# Designing a minibinder against ribosome-binding factor A

Our target was bacterial ribosome-binding factor A.

Target sequence: MKRGFDRTQRVADLLQKALAQLLLQDMTDDRFRLVTVTGVSVTRDLSYAKVYVSVLMDENAKIKDTVLALNRAAKSLRYHLAREVDLRVVPELKFVYDESTAHGFRISQLIDSAVKKEKKS

Starting binder sequence: MKEEIREFIRLHRKFVKSKGSPEDERELIRILRKVEEKGKTDPEAAYYFTAMYLMYLNALLAFN

Structure prediction before any mutation:
């Protein structure tokens, strides 16, 4: 059913923009000012939204703490979203770290190691 | 990199508060280019550039 698919993608896009706006507001917790929403995936029944985030920091422990804080604030963030978006029901939010940012750094390190191995021959 | 990260955070906040003023964007782009240049030889700097650039793009999304 194409209508159902269009609605889930439309909700995902709406939530991404609204979350980007909400997390940039002065009223938002300072813990979240370094967070970027990189994508949103919504379940077909619109009950859950997986929110992918990148965080401007290099310590895995601090990244994990930030994602934990986001998930602890998920109900509050959902409440604020409900006031900003024209949705009958706002999905429950689950925040997950977007590995693609960290992947770029690790891939560069793997390439450097492979080059060094070839030079030894 | 601590100084560049600190300056980026300050400039990004100004950029957001001014809703993307050309003056604030110019300052933000300057620090982004500085970090990008360092990223050509330093993988840690390349990581920070990617995260900073995503923050810049996300702010543009929020303005529109």
């Amino acid at each position: 059913m194409k209508r159902g698919f269009d609605r889930t993608q439309r909700v995902a896009d709406l939530l991404q923009k609204a979350l980007a706006q909400l997390l940039l507001q002065d009223m938002t917790d300072d813990r979240f000012r370094l967070v970027t929403v990189t994508g949103v995936s919504v379940t077909r029944d619109l009950s859950y939204a997986k929110v992918y985030v990148s965080v401007l920091m290099d310590e895995n422990a601090k990244i994990k703490d930030t994602v934990l804080a986001l998930n602890r604030a998920a109900k509050s963030l959902r409440y604020h979203l409900a006031r900003e978006v024209d949705l009958r029901v706002v999905p429950e939010l689950k925040f997950v770290y977007d590995e693609s940012t960290a992947h770029g750094f690790r891939i560069s390190q793997l390439i450097d190691s492979a080059v060094k191995k070839e030079k030894k021959s | 990199m601590k100084e560049e990260i600190r300056e980026f955070i300050r400039l990004h906040r100004k950029f957001v508060k001014s809703k993307g003023s050309p003056e604030d964007e110019r300052e933000l782009i300057r620090i982004l280019r500085k970090v990008e240049e360092k990223g050509k030889t330093d993988p840690e700097a390349a990581y920070y550039f990617t995260a900073m650039y995503l923050m810049y793009l996300n702010a543009l999304l929020a303005f529109n």

Every structure and outcome here came from a model's prediction of the interface, not from a lab measurement.

## Trial 1: Position 64

We began at the binder's last residue, with N to S at position 64. With serine in place, the binder was predicted to outperform the starting design. Both residues made a backbone hydrogen bond to the target's K17, so the contacts did not explain the gain. Perhaps a smaller side chain sat more comfortably there. S64 was carried forward.

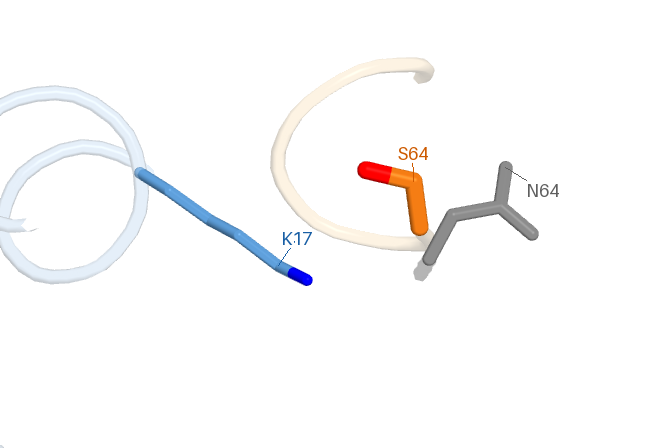
N to S at binder position 64, with the old side chain in gray, the new one in orange and the target's K17 in blue. Here and below, any dashes link polar atoms that lie close in one sampled model; only those that persist from model to model count as bonds in the text.

## Trial 2: Position 8

Next came F to I at position 8, in the binder's first helix. This variant showed greatly reduced predicted binding. F8 had rested against the target's L56, a hydrophobic loop residue. Isoleucine hardly reached it, and the binder shifted on the target, suggesting that the larger ring had helped hold it in place.

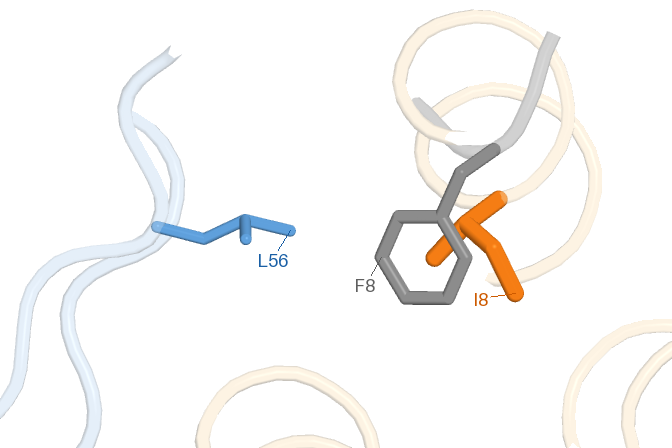
F to I at binder position 8, beside the target's L56.

## Trial 3: Position 58

In the binder's third helix came N to L at position 58. For predicted binding, this was a large step backward from the best design so far. N58 had lain against the target's A20 and T36, but with leucine the binder could not be placed reliably. The two side chains are similar in size, so the loss of polarity may have mattered.

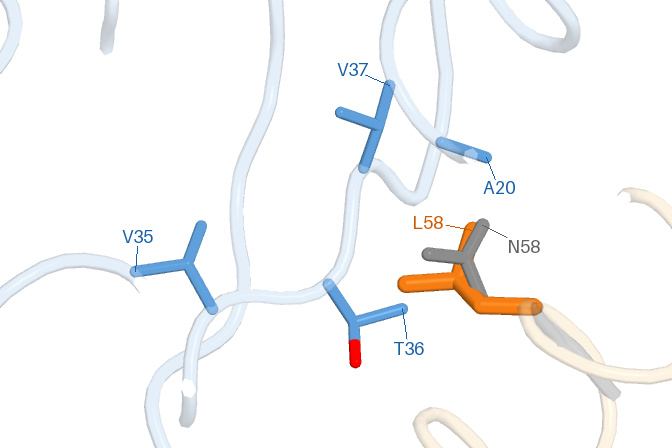
N to L at binder position 58, overlaid on the earlier pose, with the target's A20, V35, T36 and V37.

## Trial 4: Positions 8 and 61

This trial paired F to V at position 8 with L to E at position 61. With both in place, the modelled binder appeared to fall far short of the best design so far. Its F8 had touched the target's L56, and its L61 the target's Q16 and K17. Now no convincing arrangement emerged. Both replacements removed hydrophobic surface, and we could not divide the blame.

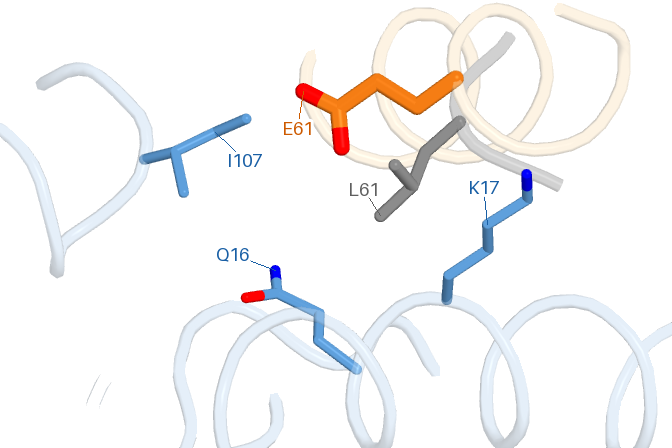
L to E at binder position 61, overlaid on the earlier pose, with the target's Q16, K17 and I107.

## Trial 5: Positions 51 and 62

Here A to F at position 51 came with A to T at position 62. The resulting binder was predicted to underperform the best design so far by a wide margin. Its A51 had met the target's L56, while its A62 had nestled against the target's A20 and Q21. The variant's placement was uncertain. Either larger side chain might have caused crowding.

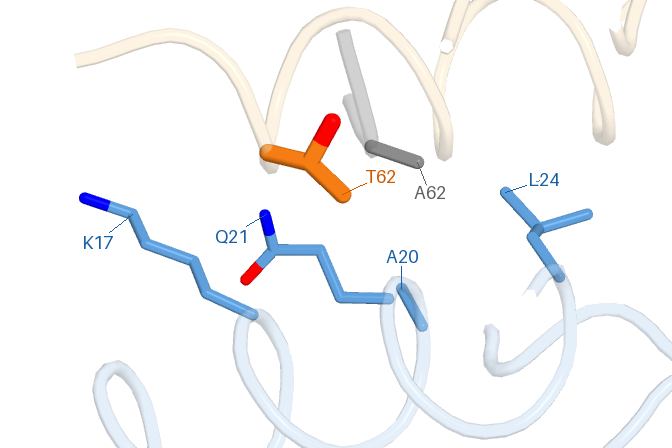
A to T at binder position 62, among the target's K17, A20, Q21 and L24.

## Trial 6: Position 64

The variant with S to D at position 64 showed reduced predicted binding. You might expect aspartate to pair with the target's positively charged K17, but it only grazed that residue, and the backbone hydrogen bond disappeared. Elsewhere, the binder's Y47 picked up a contact with the target's T101, apparently too little to compensate. Serine stayed.

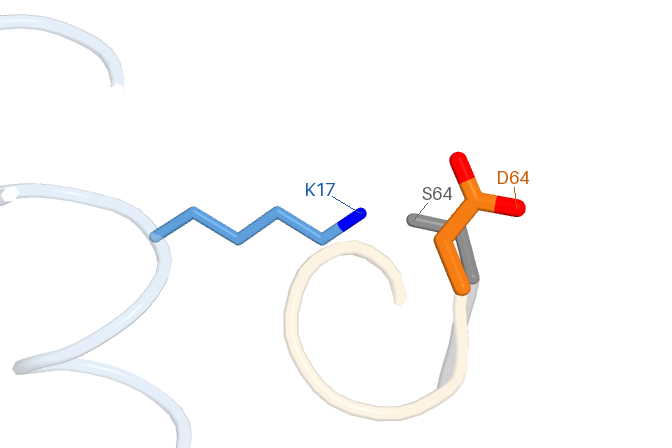
S to D at binder position 64, near the target's K17, with the old binder overlaid on the new pose.

## Trial 7: Position 62

What about A to N at position 62? In terms of computed binding, it was a major setback. Alanine had sat against the target's helix at A20 and Q21, with a backbone hydrogen bond to Q21. With asparagine, the model found no dependable fit. A backbone approaching that closely probably left little room for a bigger side chain.

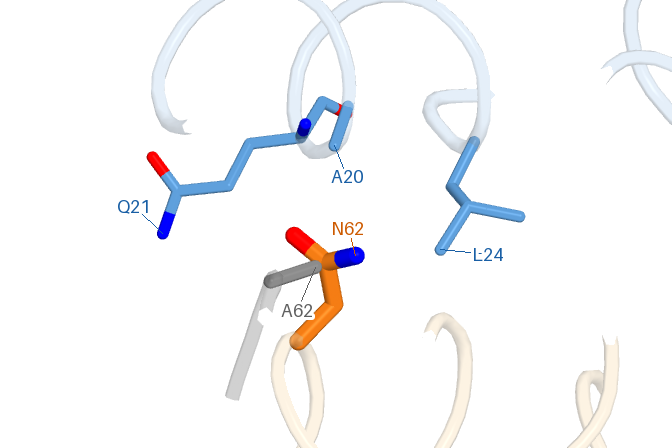
A to N at binder position 62, facing the target's A20, Q21 and L24.

## Trial 8: Position 58

With N to T at position 58, the binder appeared in the prediction to trail the best design so far badly. Threonine kept contact with the target's A20 but lost its T36, although the binder's Y47 gained a hydrogen bond to the target's Y97. So polarity alone seemed insufficient: a short, branched side chain may have lacked the reach to meet the target's strand.

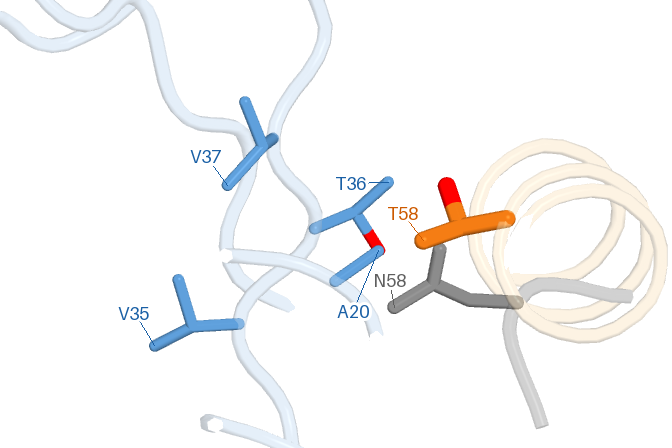
N to T at binder position 58, with the target's A20, V35, T36 and V37.

## Trial 9: Position 62

With A to L at position 62, the binder was expected to perform far below the best design so far. Leucine still touched the target's A20 and Q21, and even reached its L24. But the backbone hydrogen bond to Q21 was gone, and the binder's L61 came away from the target's K17. The extra bulk seemed to wedge the helices apart.

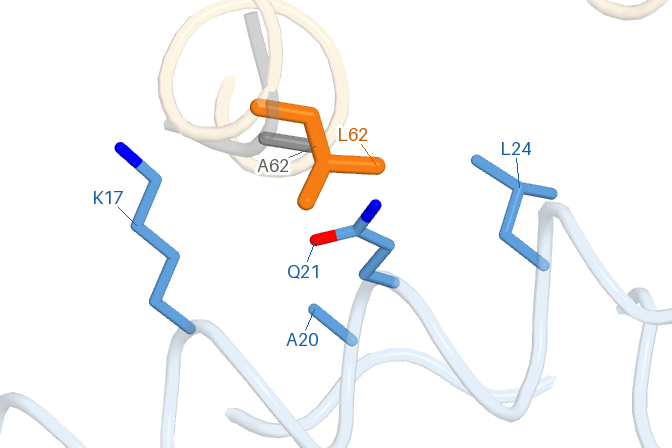
A to L at binder position 62, with the target's K17, A20, Q21 and L24, and the old binder overlaid on the new pose.

## Trial 10: Position 13

Back in the first helix, the variant with R to L at position 13 showed weaker predicted binding. R13 had pressed against the target's R33, bringing positive charges together. Leucine kept the contact without the charge, and the binder's Y47 gained a contact with the target's T101. That all sounded favorable, so the contacts left this loss unexplained.

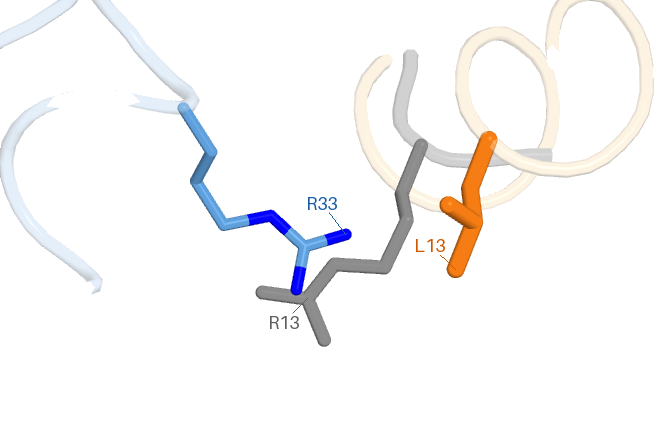
R to L at binder position 13, beside the target's R33.

## Trial 11: Position 62

Then came A to Q at position 62. For modelled binding, it was a long step down from the best design so far. Alanine's snug fit against the target's A20 and Q21 gave way to a complex that could not be predicted with confidence. Even a flexible side chain was apparently too large for this spot.

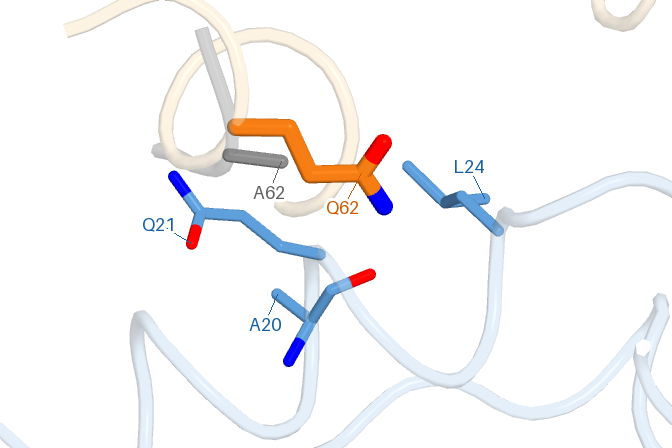
A to Q at binder position 62, overlaid on the earlier pose, with the target's A20, Q21 and L24.

## Trial 12: Position 61

With L to Q at position 61, the binder appeared much weaker in the model than the best design so far. L61 had leaned on the target's Q16 and K17, and glutamine left the binder without a trustworthy placement. Those target residues have polar tips but hydrocarbon stems, and leucine plausibly covered the stems better than a polar amide could.

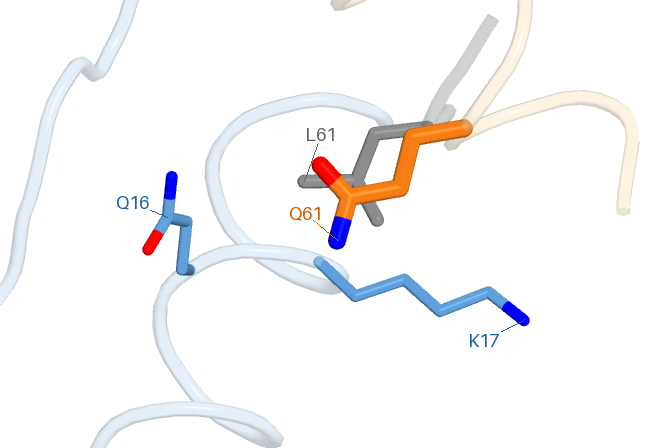
L to Q at binder position 61, beside the target's Q16 and K17.

## Trial 13: Position 64

With S to Y at position 64, the binder was predicted to lag far behind the best design so far. The backbone hydrogen bond to the target's K17 survived, so the contacts offered no clear cause. A bulky ring may simply have been harder to accommodate than serine at the end of the chain.

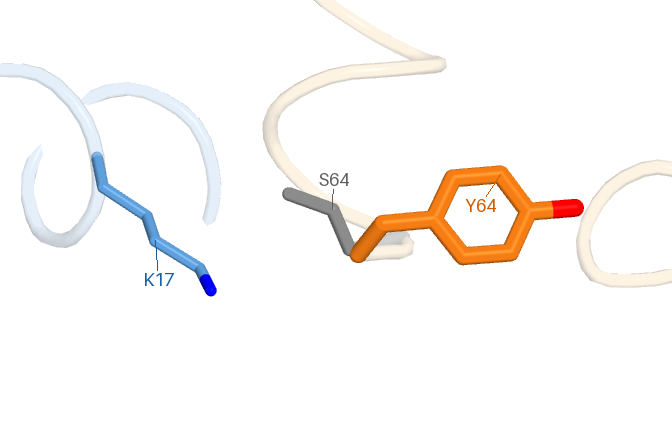
S to Y at binder position 64, near the target's K17, with the old binder overlaid on the new pose.

## Trial 14: Position 51

The variant with A to L at position 51 showed improved predicted binding. Both residues contacted the target's L56 from the binder's third helix, but leucine offered more hydrophobic surface and probably filled the space better. Notice that phenylalanine had been tried here only alongside another replacement, so the upper size limit remained unknown. L51 joined S64 in the best design so far.

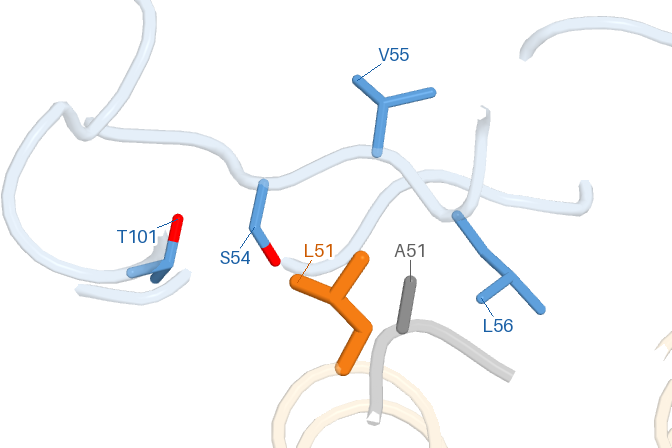
A to L at binder position 51, with the target's S54, V55, L56 and T101.

## Trial 15: Positions 5 and 64

Next, I to K at position 5 came with S to N at position 64. For predicted binding, the pair was a step backward. The binder's I5 had only brushed the target's L56, whereas K5 lay against it and formed a salt bridge with the target's D58. Meanwhile, the binder's Y48 lost its contact with D58, and N64 kept the backbone hydrogen bond to the target's K17. Since serine had already beaten asparagine, we could not pin the loss on lysine. Neither replacement was kept.

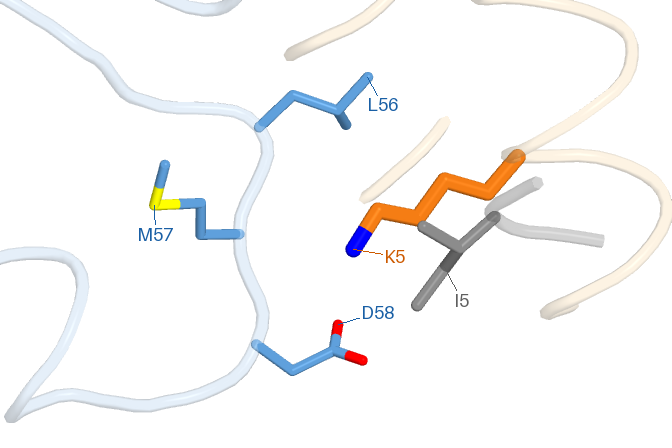
I to K at binder position 5, with the target's L56, M57 and D58.

## Trial 16: Positions 13 and 58

This trial combined R to D at position 13 with N to Q at position 58. With both in place, the modelled binder appeared to outbind the best design so far. D13 turned a meeting of like charges into a salt bridge with the target's R33. N58 had been touching the target's T36, while Q58 touched both A20 and T36 and hydrogen bonded to the target's backbone at V35 and V37.

Glutamine is one carbon longer than asparagine, which plausibly brought its amide within reach of that strand. The binder also shifted, and neither replacement could claim the gain alone. Both were carried forward.

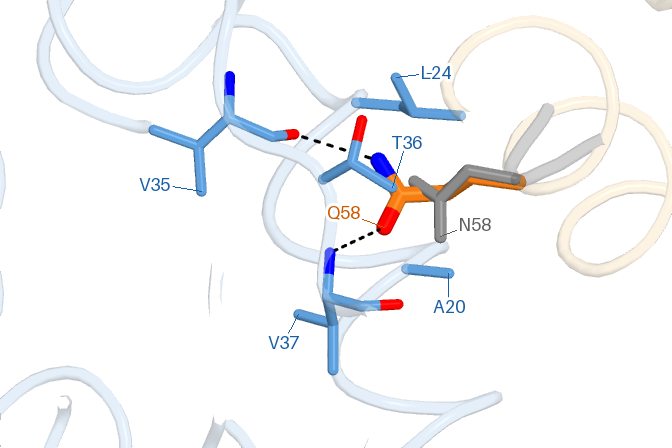
N to Q at binder position 58, with the target's A20, L24, V35, T36 and V37.

## Trial 17: Position 64

With S to N at position 64 on its own, the binder was predicted to underperform the best design so far. The backbone hydrogen bond to the target's K17 persisted, again leaving the contacts uninformative. Still, the preference for serine had held in a changed binder, and it could have accounted for some or all of the loss in trial 15.

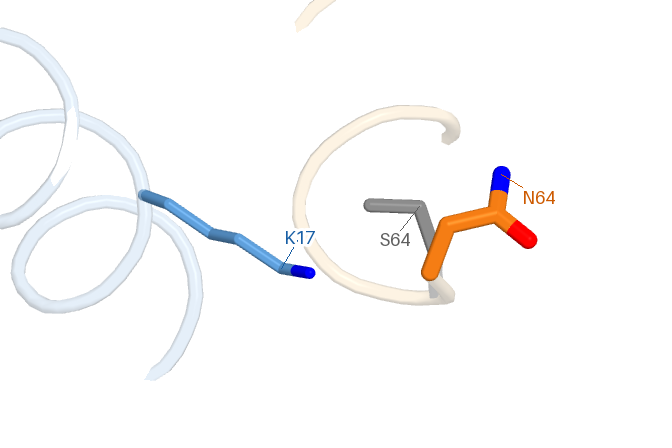
S to N at binder position 64, near the target's K17, with the old binder overlaid on the new pose.

## Trial 18: Position 61

The variant with L to V at position 61 showed sharply reduced computed binding. Leucine had spanned the target's Q16 and K17, while valine reached only K17. Taken with the glutamine result, this suggested that the position needed both hydrophobic character and enough length. Leucine stayed.

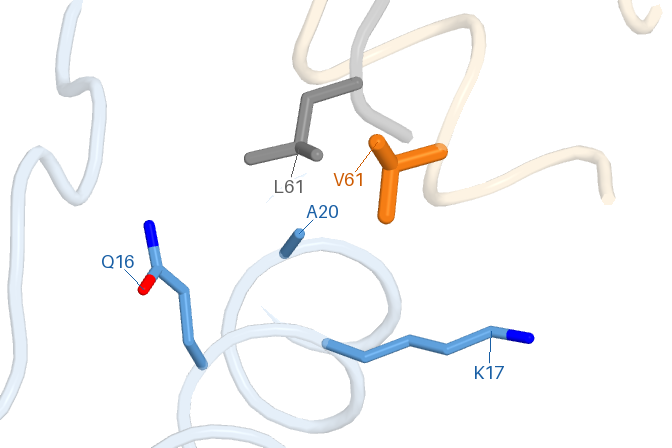
L to V at binder position 61, with the target's Q16, K17 and A20.

## Trial 19: Position 13

And D to Y at position 13? In predicted binding, it was neither a clear gain nor a clear loss. Tyrosine lay against the target's R33 in place of the salt bridge, and the binder shifted. An aromatic ring can pair well with arginine, so one interaction may have stood in for another. Alternatively, the salt bridge mattered little, and Q58 supplied much of the earlier gain. D13 stayed.

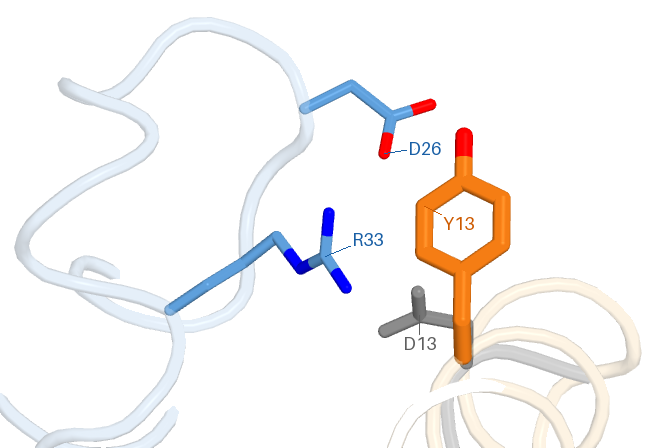
D to Y at binder position 13, with the target's D26 and R33.

## The overall best design and its lessons

The best design came from trial 16. It carried R to D at position 13, A to L at position 51, N to Q at position 58 and N to S at position 64. It was predicted to bind far better than the start, with a confidently modelled interface.

Final binder sequence: MKEEIREFIRLHDKFVKSKGSPEDERELIRILRKVEEKGKTDPEAAYYFTLMYLMYLQALLAFS

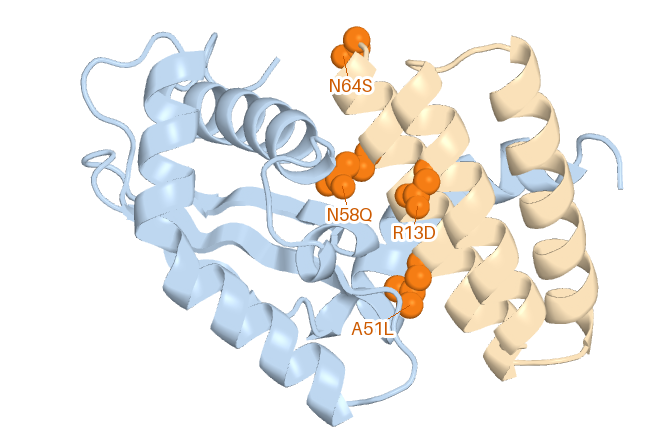
The final complex, with the target in pale blue, the binder in pale orange and the side chains that differ from the start as orange spheres.

So what did this target want? First, the predictions favored hydrophobic cover for its L56, supplied by the binder's I5, F8, Y48, L51, M52 and M55. Phenylalanine was preferred to isoleucine at position 8, and leucine to alanine at 51. The binder's I9, V16 and Y47 met the target's L34, L24 and Y97 respectively, but were never varied.

Second, they favored a precise fit toward the binder's end: leucine at 61 across the target's Q16 and K17, tiny alanine at 62 against its A20 and Q21, and small, uncharged serine at 64. The favored design also had a long amide at 58 that reached the target's strand backbone. Position 13, facing the target's R33, accepted aspartate or tyrosine about equally.

As for what to avoid, the predictions argued against shrinking position 8, leucine at 13, leucine or threonine at 58, a shorter or polar residue at 61, and anything larger than serine at 64. Most consistently, they argued against going beyond alanine at 62.